Researcher: The target is an N-acetyltransferase domain-containing protein, with this sequence: MKIVKIYEYEINGQLETKLRQLLVECFTDVYPKDRIYFKQLPHFRFIVIDDTNQLVGHVGLDYRVMNLNGKPIRVLGIIDLCVSKNKRSQGIGSLLLSEINDFCEGKLVDFLLLFADNKKLYLNAGFKSVNNECKWLKIDDENQSTYGIGHEKINELMIKEVGNIKWENGKLDLLGYLY

The starting minibinder is: MTLEERYMAWLEERYGGKVLSEEEMEAALADFMAENGVSEADADALEATGRRYRRKARKKKEPWKQFNDADD

Folding the sequences together gives this model.
Amino acid sequence: MKIVKIYEYEINGQLETKLRQLLVECFTDVYPKDRIYFKQLPHFRFIVIDDTNQLVGHVGLDYRVMNLNGKPIRVLGIIDLCVSKNKRSQGIGSLLLSEINDFCEGKLVDFLLLFADNKKLYLNAGFKSVNNECKWLKIDDENQSTYGIGHEKINELMIKEVGNIKWENGKLDLLGYLY
Amino acid sequence: MTLEERYMAWLEERYGGKVLSEEEMEAALADFMAENGVSEADADALEATGRRYRRKARKKKEPWKQFNDADD
Repeated sequence: MKIVKIYEYEINGQLETKLRQLLVECFTDVYPKDRIYFKQLPHFRFIVIDDTNQLVGHVGLDYRVMNLNGKPIRVLGIIDLCVSKNKRSQGIGSLLLSEINDFCEGKLVDFLLLFADNKKLYLNAGFKSVNNECKWLKIDDENQSTYGIGHEKINELMIKEVGNIKWENGKLDLLGYLY
Repeated sequence: MTLEERYMAWLEERYGGKVLSEEEMEAALADFMAENGVSEADADALEATGRRYRRKARKKKEPWKQFNDADD
């Protein structure tokens, strides 16, 4: 098993095809069949390649400023983390989360942030649920167009403190699309 | 039909595409397992099916919350 970091604009057609297949397999019935993102491209990805050169794991990363209670924070967003069906329960998801955590050491990242329906993997990796009132840019994922600003508590929000500041309750402006 | 296909069909019949909370998904799984004599050994596979149901329901009702989560 090896983890490869790849910038979004370095993905070639062969890798794009493999990513499309993995994402459709993992996010059955909902993932677009003709692209490798829902709403917007991540900045870069970590992918997992097994010893037979098969793509078996994926996560997208988005580095942005968000506004927490009027203060800018630097967030590394975690998007589309998934593991091939035939390689599950082998710790590949935990491996990816550990790689992201190690990637943040010594870097200008205050928080890891994601939205999760199934929280078990992320709780085990040191994430916590928070209940901030979120503000975000609504994007139509069929046509990639804006259609409004969202304002809501999102129960699926989870964060991990990876810098020197503490997470605070209150208002979170994502300054962009919802992950 | 596999067990997962039976659970998906049961969820769709019982909840009609409603977006269920985490707590409601847990209760639904427990109800299905009790009603169908399903052991705890199969619970992990059915949890993945429940997440698939929730993603499908959310795409229709709350498309702005299409969260991309890991399958274990």

Modeller: Every structure and binding effect here comes from prediction, not laboratory measurement.

Researcher: Would R58H with D71E hurt the binder's grip on the target?

Modeller: Yes, it is predicted to weaken binding. The swaps put histidine in the binder's third helix and lengthen an acid in its tail. Neither this mutant nor the starting design has a reliable placement on the target, so contacts can't explain the drop. The start remains the reference, our best design so far.

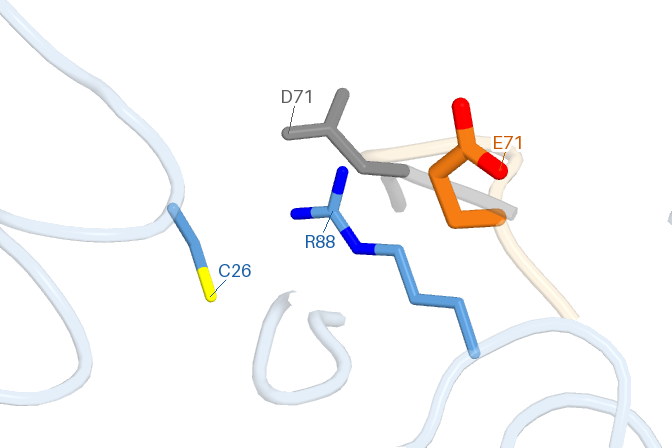
D71E near target C26 and R88, with the old side chain gray, the new one orange and target residues blue. Throughout, dashed lines are the polar contacts of just the one model drawn; the discussion ignores those that don't recur across predictions.

Researcher: So if I introduce W64F and A70T, does binding go down?

Modeller: Yes, predicted binding drops. Both sit in the tail, the loop after helix 3, where one aromatic shrinks and an alanine becomes branched and polar. The binder's position is still uncertain, so the cause is too.

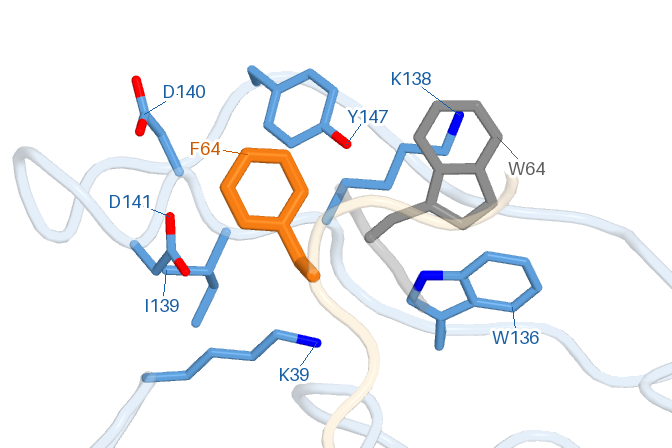
W64F with target W136, K138 and Y147.

Researcher: Is R51L, F67Y, N68S and D69L together an upgrade over the reference?

Modeller: No, it's a predicted downgrade. Leucines replace charges in helix 3 and the tail, while binder position 67 gains a hydroxyl and 68 shortens. There are no dependable contacts to interpret, and the reference stays.

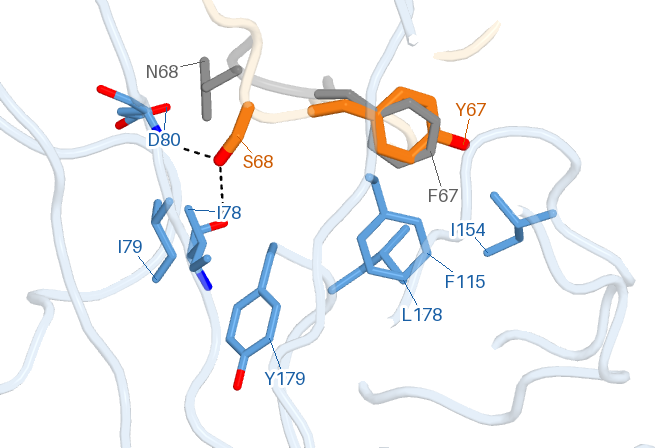
N68S and F67Y with target D80, F115, I154 and L178.

Researcher: Would D69S with D71K help or hurt the interaction?

Modeller: Hurt, according to the prediction. The tail trades two acids for a small polar residue and a positive charge, but the binder still finds no settled position. Neither swap is kept.

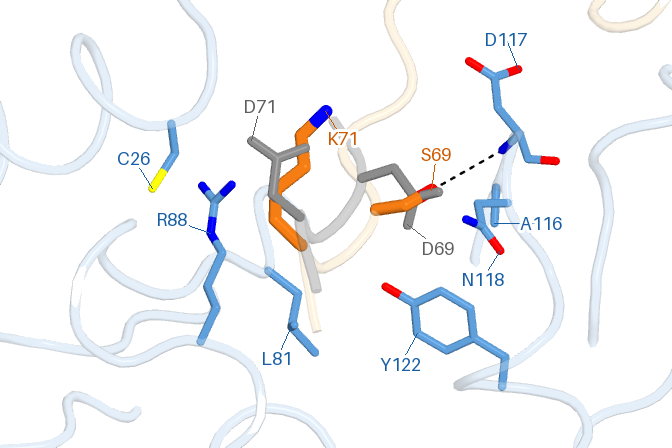
D69S and D71K with target R88, D117, N118 and Y122.

Researcher: What happens to binding if we go with F67I and D72E?

Modeller: It improves greatly in the prediction, and this becomes the reference. The binder now has a well-defined placement: its I67 rests against target F115 and E156, and its terminal E72 against target V83, G93 and L121. Glutamate's extra carbon may help it reach that largely nonpolar patch, but the swaps arrive together, so neither can take the credit alone.

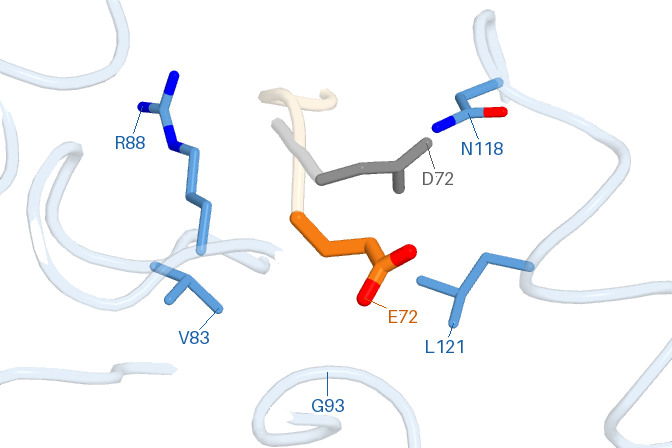
D72E with target V83, G93 and L121.

Researcher: Is the mutant with Q66V, I67F, N68F and D69N predicted to be the better binder?

Modeller: Yes, predicted better, and all four swaps carry forward. Binder V66 keeps glutamine's contact with target F38 and its backbone hydrogen bond to target K39. Phenylalanine, back at binder position 67, adds target I154 and L178 to what isoleucine touches.

Where binder N68 meets only target F27 and F38, F68 also reaches target V30, Y31 and D80 and pairs its backbone with target L81. A phenyl ring plausibly suits that aromatic-rich pocket. Binder D69 hydrogen-bonds to target Y122 and the backbone of D117 and N118, whereas N69 bonds to the target backbone at I78, L81 and F115. An amide can donate hydrogen bonds as well as accept them, which may explain the switch. The individual contributions can't be separated.

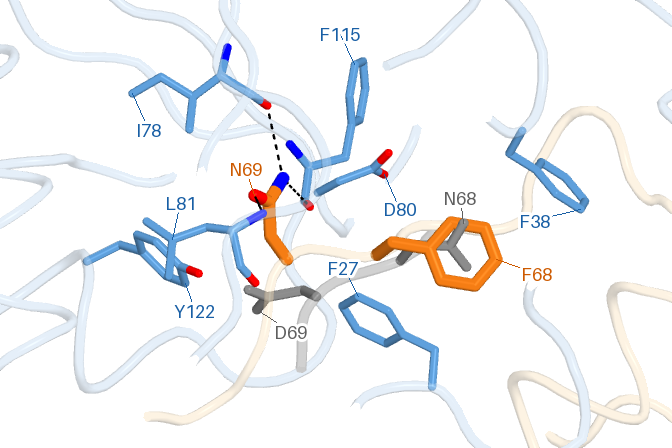
D69N and N68F with target F27, F38, I78, L81 and F115.

Researcher: Would R55S with W64F loosen the binder's hold?

Modeller: Yes, it would sharply weaken predicted binding. In the reference, binder R55 on helix 3 lies against target F27 and V30 and forms a salt bridge with D117, while binder W64 sits against target W136, K138 and Y147. The mutant can't be placed reliably. Serine lacks arginine's reach and charge, and phenylalanine offers less surface than tryptophan, so either could be responsible.

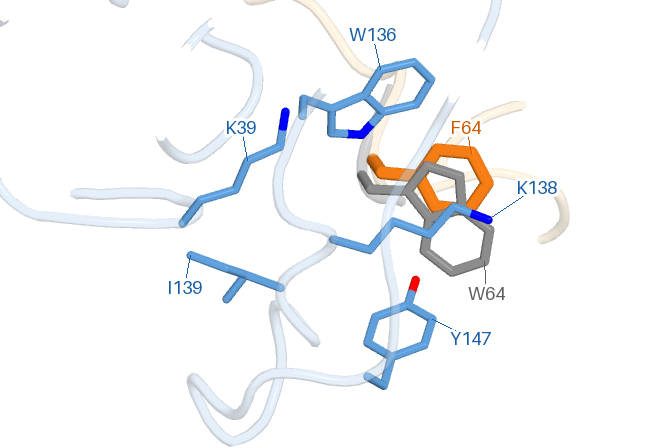
W64F with target K39, W136, K138 and Y147.

Researcher: If I introduce F68N and N69A, does binding go down?

Modeller: Yes, computed binding drops steeply. Binder N68 takes over backbone hydrogen bonds much like those of N69, while binder A69 inherits F68's contact with target F27 and pairing with L81. The tail seems to slip by a residue, leaving a methyl group to do a ring's job. Binder R55 and K56 also lose touch with target V30.

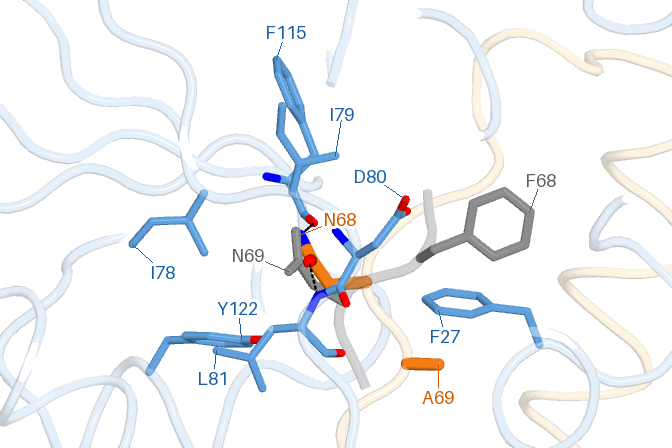
F68N and N69A with target F27, D80, L81 and F115.

Researcher: Is R58Q with F67L an upgrade for binding?

Modeller: No, it's a modelled downgrade. Binder R58 forms a salt bridge with target E156, whereas neutral Q58 makes no consistent contact. Binder L67 still touches target F115 and E156 but misses I154 and L178. The lost charge pair, the smaller nonpolar surface or both may account for it.

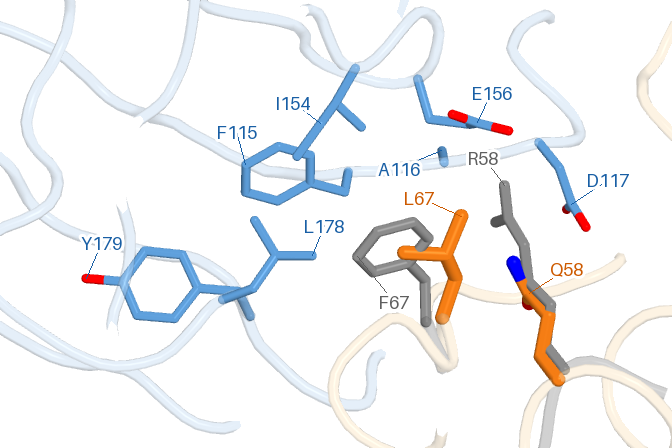
F67L and R58Q with target F115, I154, E156 and L178.

Researcher: Would R54W, R58K, P63S and A70G help or hurt?

Modeller: Hurt, and badly, in the prediction, which no longer settles on a placement. In the reference, binder R54 and R58 both pair with target E156, and binder P63 only grazes the surface. Binder A70 touches target F27 and C82, with backbone bonds to L81 and Y122. Tryptophan removes a positive charge, and serine and glycine may make the tail too flexible, but no single swap can be blamed.

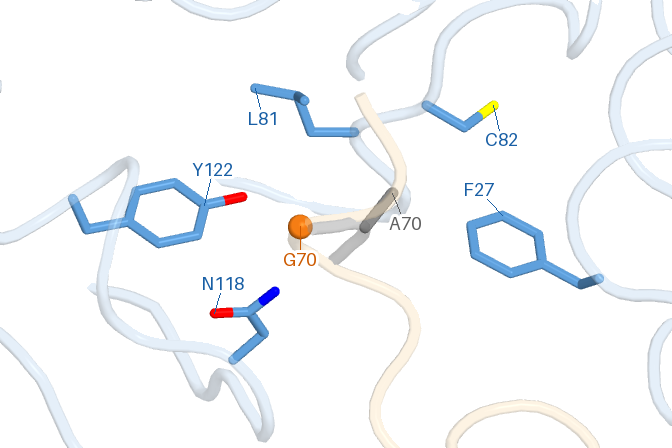
A70G with target F27, L81, C82 and Y122.

Researcher: What happens to binding with D71E and E72V?

Modeller: Predicted binding improves by a wide margin, making this the new reference. Binder D71 only touches target N118. The longer E71 forms a salt bridge with target R88, lies against F27 and pairs its backbone with L81 and V83. Binder E72 merely brushes the target in the outgoing reference, whereas V72 nestles against target V83, G93 and L121 and makes a backbone bond with S89. Valine is probably a better match for that nonpolar patch.

Elsewhere, binder A70 gives up its backbone bonds to target L81 and Y122, while binder E22 and K59 gain salt bridges with target K119 and D141, respectively. D71E also appears in the unsuccessful first mutant, so any benefit from it may depend on the surrounding sequence.

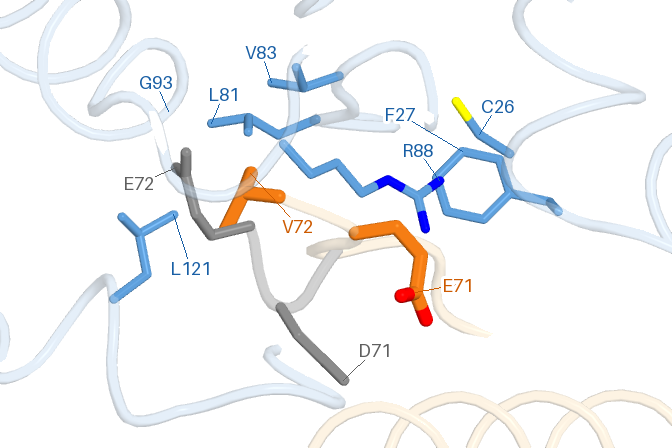
E72V and D71E with target L81, V83, R88, G93 and L121.

Researcher: Would K56P, K59L, F68W and E71D hurt the binder's grip?

Modeller: Yes, binding is expected to be much weaker, with no trustworthy placement left. In the reference, binder K56 touches target D29 and V30, and binder K59 pairs with target D141. Proline may disrupt helix 3, and leucine can't form that salt bridge. In the tail, tryptophan may crowd the pocket that holds binder F68, and aspartate may fall short of target R88.

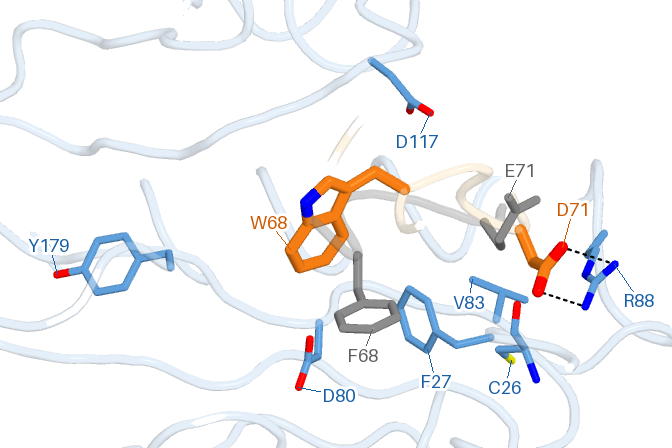
F68W and E71D with target F27, D80, V83 and R88.

Researcher: And if I introduce W64Y and F68N, does binding go down?

Modeller: Yes, it drops in the prediction. Binder Y64 keeps tryptophan's contacts with target W136, K138 and Y147. Binder N68 holds the backbone pairing with target L81 and hydrogen-bonds to D80, but loses target V30, Y31 and F38. That suggests a polar bond doesn't make up for the ring's packing, although W64Y may contribute too.

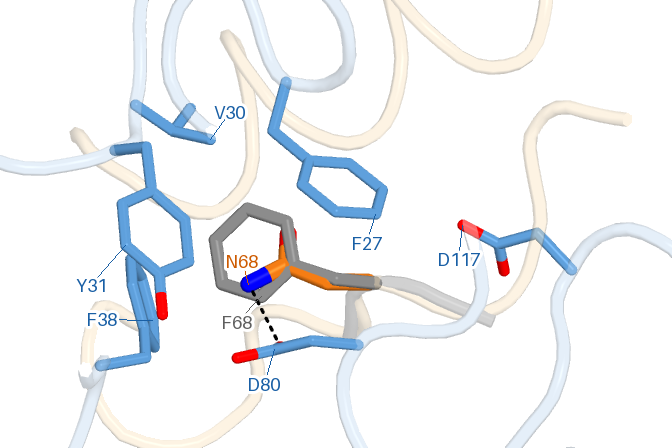
F68N with target F27, V30, Y31, F38 and D80.

Researcher: Is K65Y with E71L an upgrade over the reference?

Modeller: No, it's a large predicted downgrade. In the tail, binder K65 touches target W136 and forms a salt bridge with E152; tyrosine hydrogen-bonds to that acid instead. Binder L71 still meets target F27 but loses the salt bridge with R88 and the backbone bond to L81. Both swaps remove a charge pair, which is a likely cause.

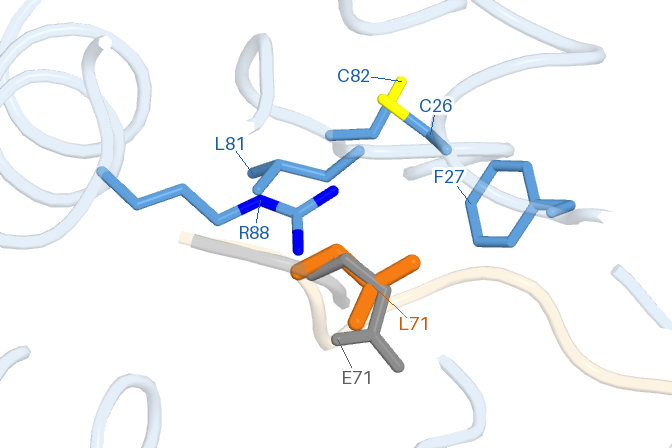
E71L with target C26, F27, L81 and R88.

Researcher: Would K65Y with F68Y help or hurt the interaction?

Modeller: Hurt, heavily, by the prediction. Binder Y65 loses target W136 and E152 and only skims K39. Binder Y68 retains just a glancing contact with target F27 out of the whole aromatic pocket. The added hydroxyl may fit poorly there, but K65Y also features in the previous large drop, so F68Y isn't necessarily the cause.

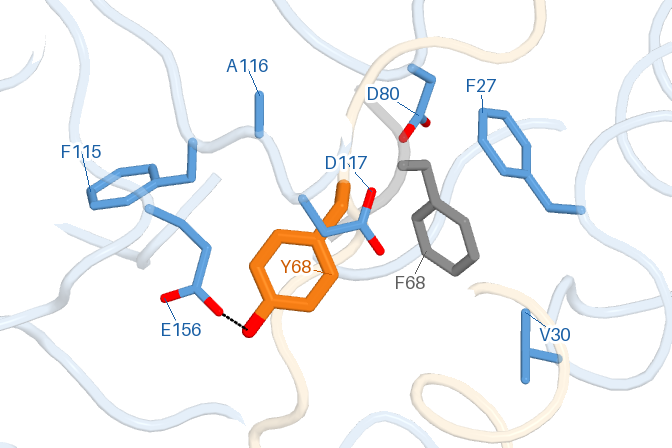
F68Y with target F27, V30 and D80.

Researcher: What happens if we go with R58P and F68P?

Modeller: Modelled binding gets far weaker, and the binder's position becomes uncertain. R58P removes a partner for target E156 and may distort helix 3. F68P removes both the aromatic ring and the backbone NH, at a position whose backbone pairs with target L81. Either could plausibly unseat the binder.

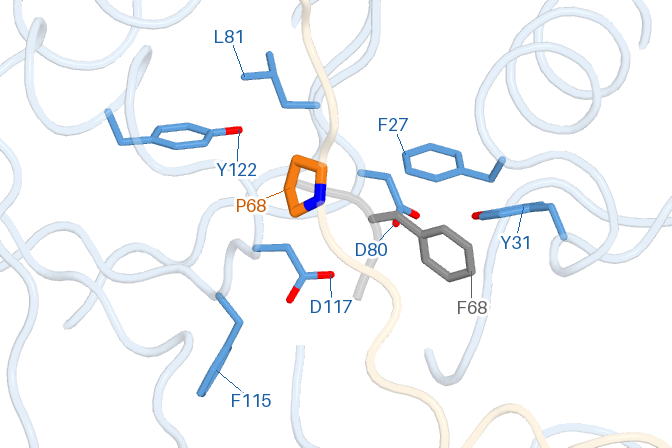
F68P with target F27, Y31, D80 and L81.

Researcher: Is the mutant with K65F and V72A predicted to be the better binder?

Modeller: No, predicted much worse. Binder F65 makes a backbone bond to target K39 but loses lysine's hold on W136 and E152. Binder A72 keeps target V83 and the backbone bond to S89, yet no longer reaches G93 or L121. A missing charge pair and an underfilled patch are both reasonable explanations, and binder R55 also comes away from target F27 and V30.

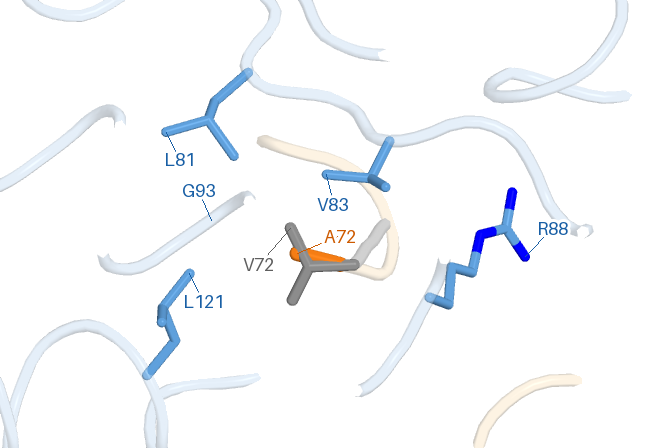
V72A with target V83, G93 and L121.

Researcher: Which design comes out best overall?

Modeller: The reference established by D71E and E72V, which has a confidently modelled interface and is predicted to bind far better than the start. Its net changes are Q66V, N68F, D69N, D71E and D72V, giving: MTLEERYMAWLEERYGGKVLSEEEMEAALADFMAENGVSEADADALEATGRRYRRKARKKKEPWKVFFNAEV

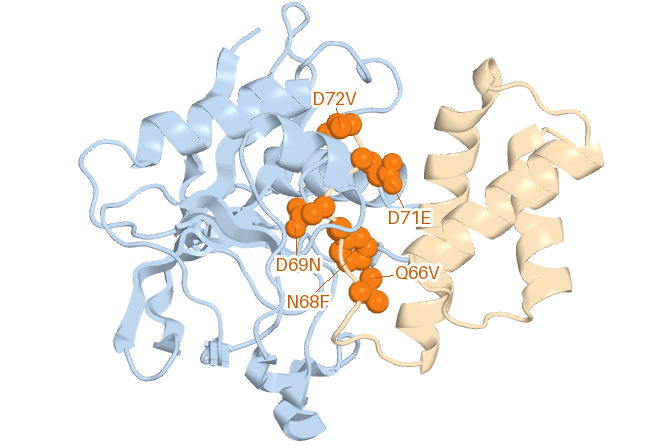
The whole final complex, with the target pale blue, the binder pale orange and side chains that differ from the start as orange spheres.

Researcher: So what does this target want from a binder?

Modeller: The predictions favor an extended tail that hydrogen-bonds to the target backbone at L81, V83 and S89. Along it, they favor a large aromatic at binder position 64 against target W136 and Y147, valine at 66 by target F38, and phenylalanines at 67 and 68, facing target F115 and the F27 pocket respectively. Next come a hydrogen-bonding asparagine at binder position 69, alanine at 70, and valine at 72 against target V83 and L121.

They also favor matched charges: binder K65 with target E152, binder E71 with target R88, and a positive face on helix 3, where R52, R54, R55, R58 and K59 meet target D29, D117, D141 and E156.

They disfavor removing those charges, putting proline in helix 3 or at binder position 68, replacing F68 with a polar or bulkier residue, and shrinking V72. Since every mutant combines swaps, each of these preferences is an inference from contacts and outcomes together.